# Designing a minibinder against the strands of YiiM

A glutamate sits on a strand of YiiM, a MOSC domain-containing protein from Bacillaceae, with its negative charge right beside a hydrophobic patch. Our 68-residue minibinder starts out touching both. Every structure and ranking here comes from a prediction model, and none is a laboratory measurement.

Target: MKQKIFPLQSINVGKVETLQYGEKTLKTAMRKQPITGPAYINKVGFVADQQEFKKHGGTEKALCLYPSEHYSYWRDILQGIEVHTSLFGENLSSIGITEDNTHIGDIFKFGETVIQVTEPRTPCHKIATRYNVPDLERKMRDKGNTGFLLRVLEEGYVNPDDTLQLIETDAHEVPVSFVNHVKFFDPKNPAKIEKILAVDGLSKTLRRSLEKRIAN

Starting binder: MDKEEYKKKLIEQMGFSEEEADLAVDILFKLGISEEGMEALKEIKKKLDPAGRKLIQRIIIFLAKQLP

Predicted structure:
Amino acid sequence: MKQKIFPLQSINVGKVETLQYGEKTLKTAMRKQPITGPAYINKVGFVADQQEFKKHGGTEKALCLYPSEHYSYWRDILQGIEVHTSLFGENLSSIGITEDNTHIGDIFKFGETVIQVTEPRTPCHKIATRYNVPDLERKMRDKGNTGFLLRVLEEGYVNPDDTLQLIETDAHEVPVSFVNHVKFFDPKNPAKIEKILAVDGLSKTLRRSLEKRIAN
Amino acid sequence: MDKEEYKKKLIEQMGFSEEEADLAVDILFKLGISEEGMEALKEIKKKLDPAGRKLIQRIIIFLAKQLP
Repeated sequence: MKQKIFPLQSINVGKVETLQYGEKTLKTAMRKQPITGPAYINKVGFVADQQEFKKHGGTEKALCLYPSEHYSYWRDILQGIEVHTSLFGENLSSIGITEDNTHIGDIFKFGETVIQVTEPRTPCHKIATRYNVPDLERKMRDKGNTGFLLRVLEEGYVNPDDTLQLIETDAHEVPVSFVNHVKFFDPKNPAKIEKILAVDGLSKTLRRSLEKRIAN
Repeated sequence: MDKEEYKKKLIEQMGFSEEEADLAVDILFKLGISEEGMEALKEIKKKLDPAGRKLIQRIIIFLAKQLP
């Protein structure tokens, strides 16, 4: 039988911190810490994240997952920086769930919640700023070690030792890694884009973006 | 738990209309509140149009919360 229950290295929520980057400062919730007790997830993510950082990514980007399997790769690149859980500000530091083995639209039970994969995470400049590594977001993109985002279908509490339980694999079986590949390396291929667009669970924002790529 | 109790849960917890909850309860009791019923719902969903898939998906989510 296929594995259905996946432990998490940690479940992380953040506090806003101010980072110094050259002569610039940046407010971010990228330094998240493991929860030690129950935490509530609503339709836009962890309530604790929202209270500390007023901006949120909307319902399609409510939770961020990053495969902890990738941390060892980054250890070589982030020389002089301790590699830690929530290395890239993710809420879910996963074990056994990666961009290759997880599909857009896959549904997981997570404590009291039910959550669904919507899109690959798009690396942003804040990660390069935090670690003072030029082009870090490009390195993540090019390697495909981006993690991915989830929407919340059912709200509720999670506890520190809760797992991800795969309820359903999306019938189209479009991996997160396939979407990454199309987004960054084959951006106008109609057949591949139509394959992605067939997935009902695809985030609305990414759907519109992909539709524009083939409309012209 | 009987059909009326499940119907109340579907309406209150999942936001089903009266008509949707009646249908969902009938389906759940025919297929079973079980892992076997879950797999049957998934197979049924594959055969439906987009509107039917959306309804069955909401029933699957509810059932997943009822099972251990």

That glutamate is target E154, and the patch includes I107, V114, L153 and I167. The binder approaches with helices 1, 3 and 4. Each candidate makes substitutions in the binder and is compared with the incumbent, the best design so far.

## Helices 3 and 4 against the strands

Problem: What do K45→R + I61→F do, in helices 3 and 4?

Solution: The candidate ranks about level, so the starting design stays. R45 keeps the salt bridge to target E168. F61 adds target I107 to the old packing on V114, L153 and E154, and binder K65 gains a hydrogen bond to the target's E112 backbone. The extra contacts bring no clear benefit.

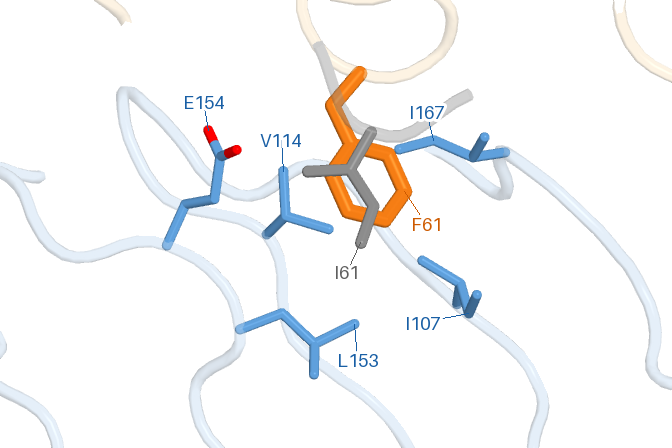
I61→F near target I107, V114, L153 and E154, with the old side chain gray, the new one orange and target residues blue. Throughout, dashed lines are the polar contacts of just the one model drawn; the text counts only contacts that most of the models share.

Problem: How does E35→Y fare in helix 3?

Solution: It ranks far better and becomes the incumbent. E35 has no stable target contact, whereas tyrosine packs against target Q3 and hydrogen-bonds to Q165. Its ring and hydroxyl seem well suited to these neutral amides. Binder Q57 also gains a hydrogen bond to target E168.

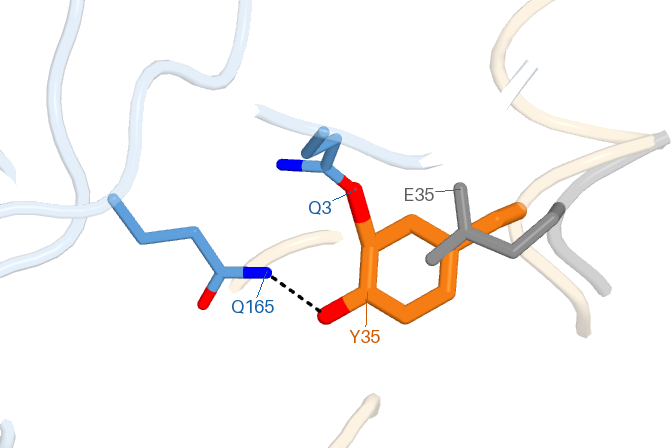
E35→Y with target Q3 and Q165.

## Around target I167 and E168

Problem: What follows from Q57→K in helix 4?

Solution: The design ranks far worse, and the model cannot place it confidently. Lysine looks like a natural partner for target E168, but glutamine's shorter, neutral amide may fit that hydrogen bond better.

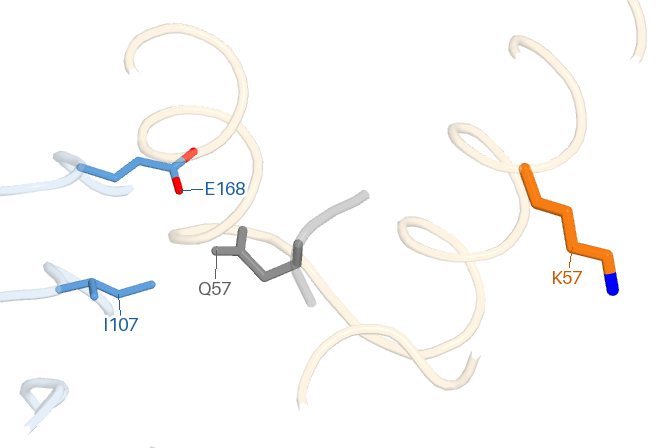
Q57→K overlaid on the earlier pose, with target I107 and E168.

Problem: And I60→K, one turn along?

Solution: This ranks far worse, with no reliable pose. I60 only grazes target I167 and E168, so lost contacts explain little. A longer, charged side chain may not fit there.

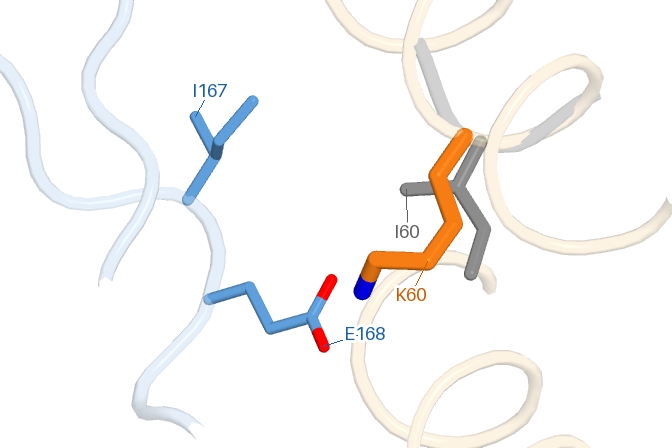
I60→K with target I167 and E168.

Problem: What about M14→R + Q57→K, in helices 1 and 4?

Solution: The pair ranks far worse. The incumbent's M14 packs on target E154 and its Q57 bonds to E168, but this candidate has no dependable placement. Q57→K does similar damage alone, so we learn little about R14.

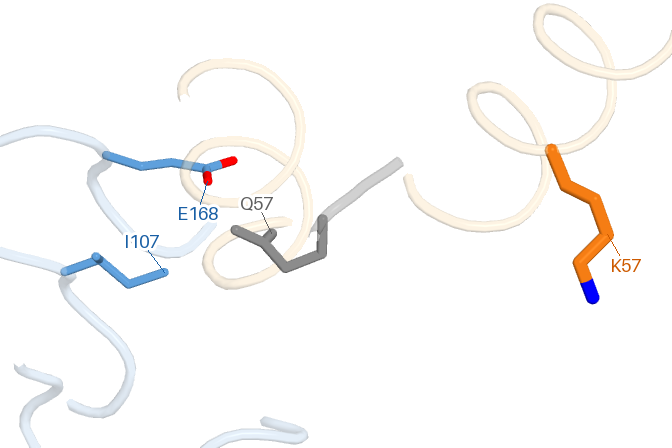
Q57→K from this pair, overlaid on the earlier pose with target I107 and E168.

Problem: How do K42→E + P68→V perform, in helix 3 and at the C-terminus?

Solution: The ranking is essentially unchanged, and the incumbent stays. The pose is different, however. K42 hydrogen-bonds to the target's I167 backbone and packs on E168, whereas E42 packs on I5. Position 68 moves from brushing target K109 and Q165 to packing on E69 and I95. This tie therefore says little about what the original site tolerates.

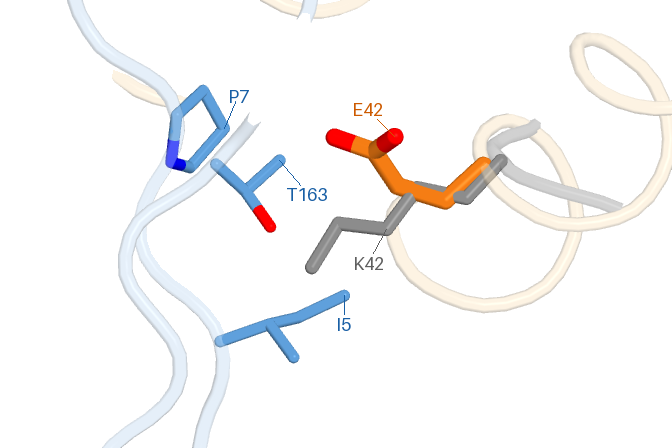
K42→E with target I5, P7 and T163, the old binder overlaid on the new pose.

## Across the strand face

Problem: Where do I61→Y + K65→E leave helix 4?

Solution: They rank far worse, and the placement becomes uncertain. Tyrosine brings a hydroxyl to the patch at target V114 and L153, while glutamate replaces the salt bridge to E154 with possible repulsion. Either could be responsible.

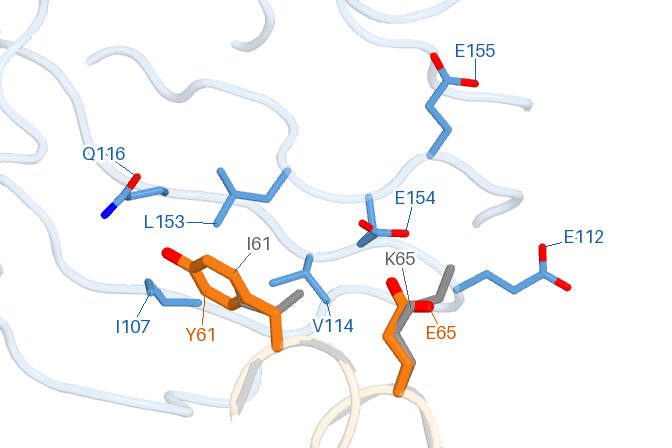
I61→Y + K65→E overlaid on the earlier pose, with target E112, V114, L153 and E154.

Problem: What happens with K42→H + K45→I in helix 3?

Solution: The candidate ranks far worse and lacks a convincing pose. The lysines supply a hydrogen bond to the target's I167 backbone and a salt bridge to E168. Losing both long, positive side chains plausibly weakens the predicted attachment at this edge.

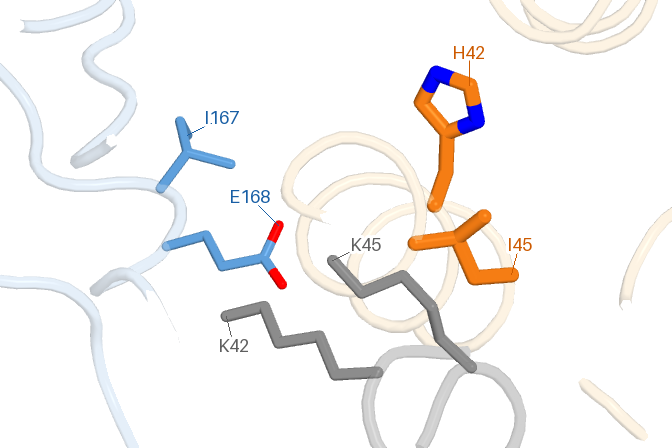
K42→H + K45→I overlaid on the earlier pose, with target I167 and E168.

Problem: How does helix 4 respond to Q57→M + I60→R?

Solution: It ranks far worse, with no trustworthy arrangement. Methionine cannot reproduce glutamine's hydrogen bond to target E168, and arginine adds bulk and charge beside I167. Their effects cannot be separated.

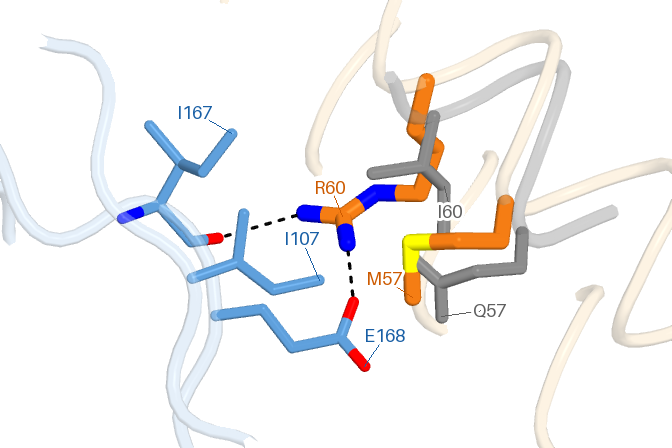
Q57→M + I60→R with target I107, I167 and E168.

Problem: What of M14→I + I60→R, in helices 1 and 4?

Solution: These rank far worse, leaving the pose unresolved. Branched isoleucine may not reach target E154 as methionine does. I60→R is a suspect too, given the lysine result there, but it is never tested alone.

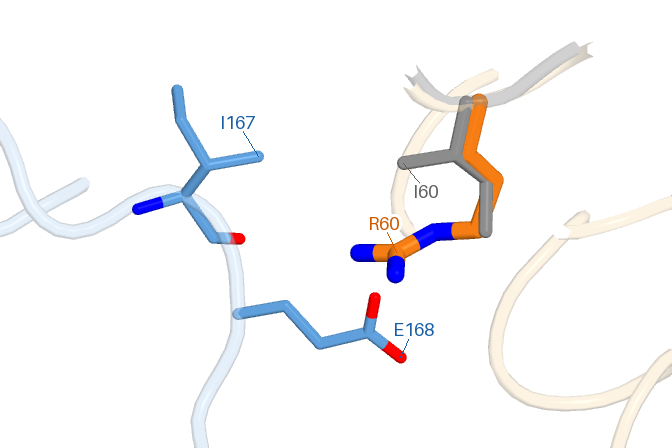
I60→R overlaid on the earlier pose, with target I167 and E168.

## Along helix 4

Problem: What does K65→M do by itself?

Solution: It ranks worse. Methionine packs on target V114 and E154 but cannot form lysine's salt bridge to E154, and binder I61 loses touch with target L153. Hydrophobic packing apparently falls short of replacing the charge.

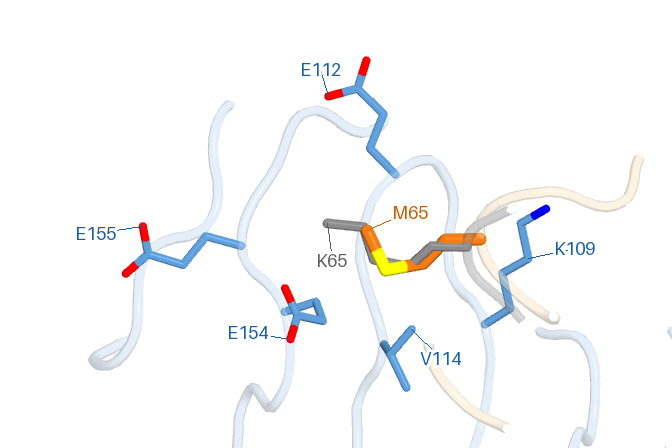
K65→M with target E112, V114 and E154.

Problem: How does I60→W compare?

Solution: Tryptophan ranks far worse and yields no confident placement. Like lysine and arginine, it reaches farther than isoleucine, which suggests limited room beside target I167 and E168 regardless of charge.

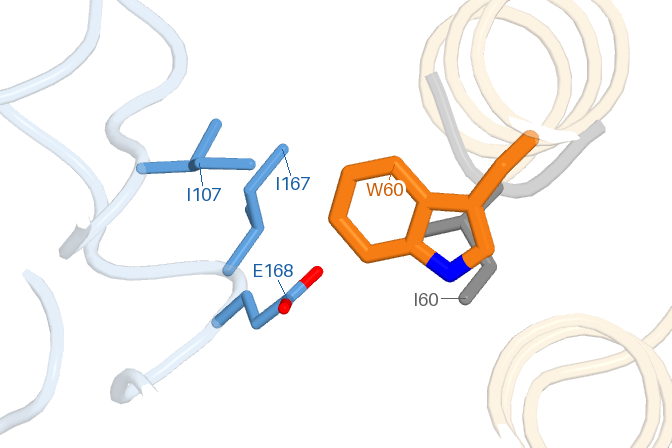
I60→W with target I107, I167 and E168.

Problem: What is the effect of Q57→R?

Solution: The design ranks far worse, and the model settles on no pose. Both positive replacements for glutamine now fare badly, so proximity to target E168 seems insufficient reason to add a charge.

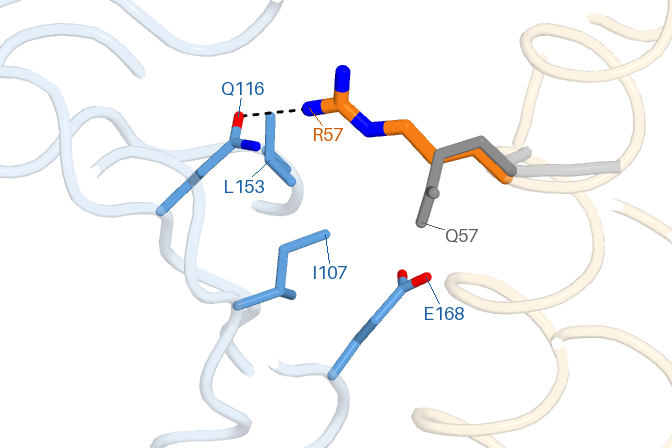
Q57→R with target I107, Q116, L153 and E168.

Problem: What comes of K42→N + K65→T, in helices 3 and 4?

Solution: Together they rank far worse. N42 retains the bond to the target's I167 backbone but stops packing on E168. T65 touches target E154 without a salt bridge. New packing by binder K45 on E168 and Q57 on I107 does not compensate. The lost charge at 65 may contribute, as with methionine.

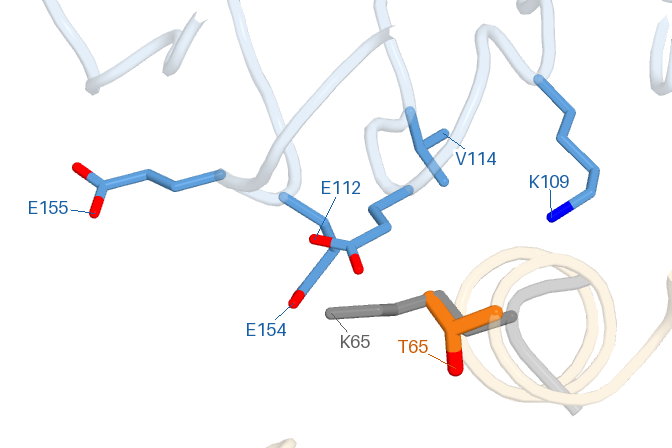
K65→T with target E112, V114 and E154.

## The glutamates and the rim

Problem: How do M14→R + K65→R fare, in helices 1 and 4?

Solution: This pair ranks better and becomes the incumbent, retaining Y35. Position 14 goes from packing on target E154 to forming a salt bridge with it. R65 still packs on E154, but shifts its salt bridge to E112, packs there too, and hydrogen-bonds to the backbones of E112 and E155. Arginine's broad charged head can serve several acceptors, which probably suits this acidic cluster. Neither substitution earns the credit alone.

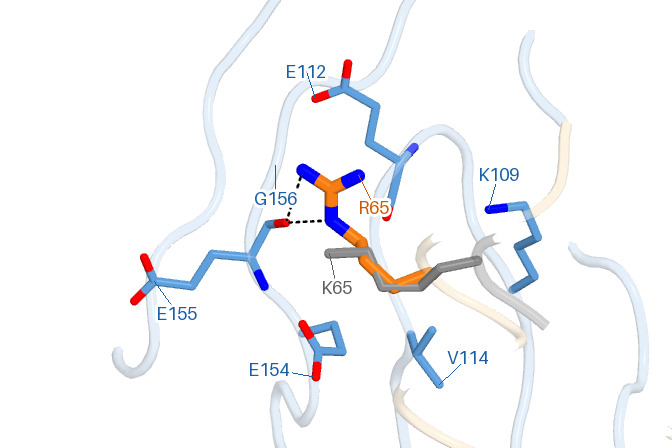
K65→R with target E112, E154 and E155.

Problem: What does L48→S do in a binder loop?

Solution: It ranks much the same and is not kept. Neither side chain contacts the target consistently. A new hydrogen bond from binder E39 to target Q3 makes no evident difference.

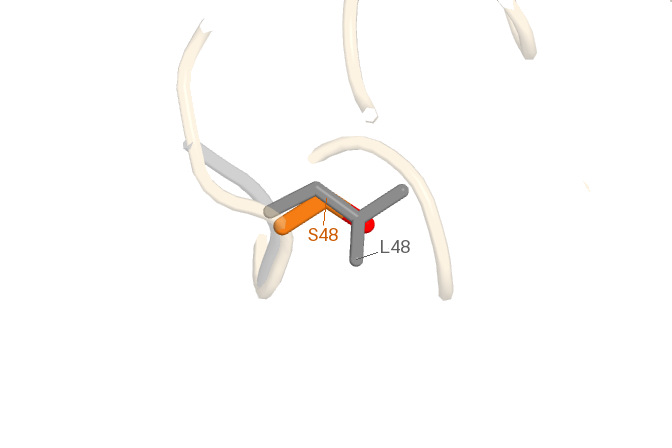
L48→S, with no target residue close enough to draw.

Problem: What about R14→F + K54→L, in helices 1 and 4?

Solution: The result ranks far worse. F14 packs on target E154 without the salt bridge, and L54 loses lysine's faint contact with D200. Binder R65 also loses its bridge to E112 and its packing on E154. Disruption at the acidic cluster is a likely cause, though K54→L may contribute.

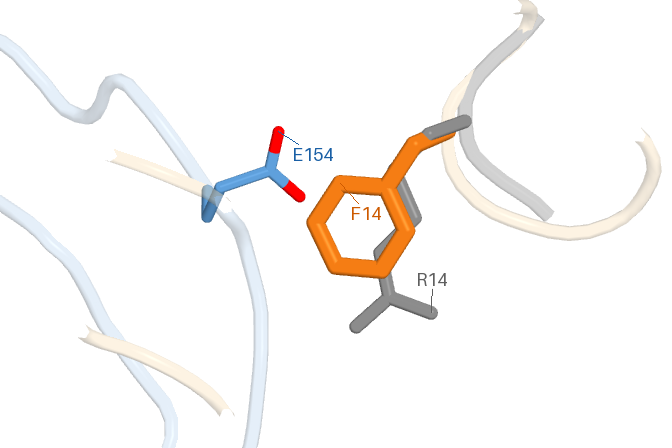
R14→F with target E154, the old binder overlaid on the new pose.

## What YiiM wants from a binder

The overall best carries M14→R + E35→Y + K65→R. It ranks far better than the start, and its interface is predicted with confidence.

Final binder: MDKEEYKKKLIEQRGFSEEEADLAVDILFKLGISYEGMEALKEIKKKLDPAGRKLIQRIIIFLARQLP

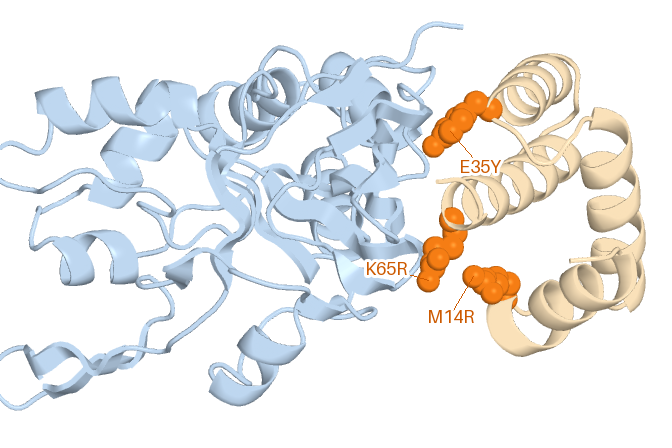
The final complex, with the target pale blue, the binder pale orange and side chains changed from the start as orange spheres.

The predictions favor positive side chains at the target's acidic cluster, with binder R14 facing E154 and R65 facing E112. They also favor tyrosine at 35, which in the final model packs on and hydrogen-bonds to target Q165.

At the other edge, they favor keeping binder K42 for the target's I167 backbone, a positive residue at 45 for E168, and neutral Q57 for its hydrogen bond to E168. Position 61 suits a hydrophobic side chain against target V114 and L153. Binder M38 and A64 pack on target I167, and the backbones of A64 and L67 bond to K109, though these positions are never varied.

The predictions argue against lysine or arginine at 57, longer or bulkier replacements for I60, and removing the positive charge at 65.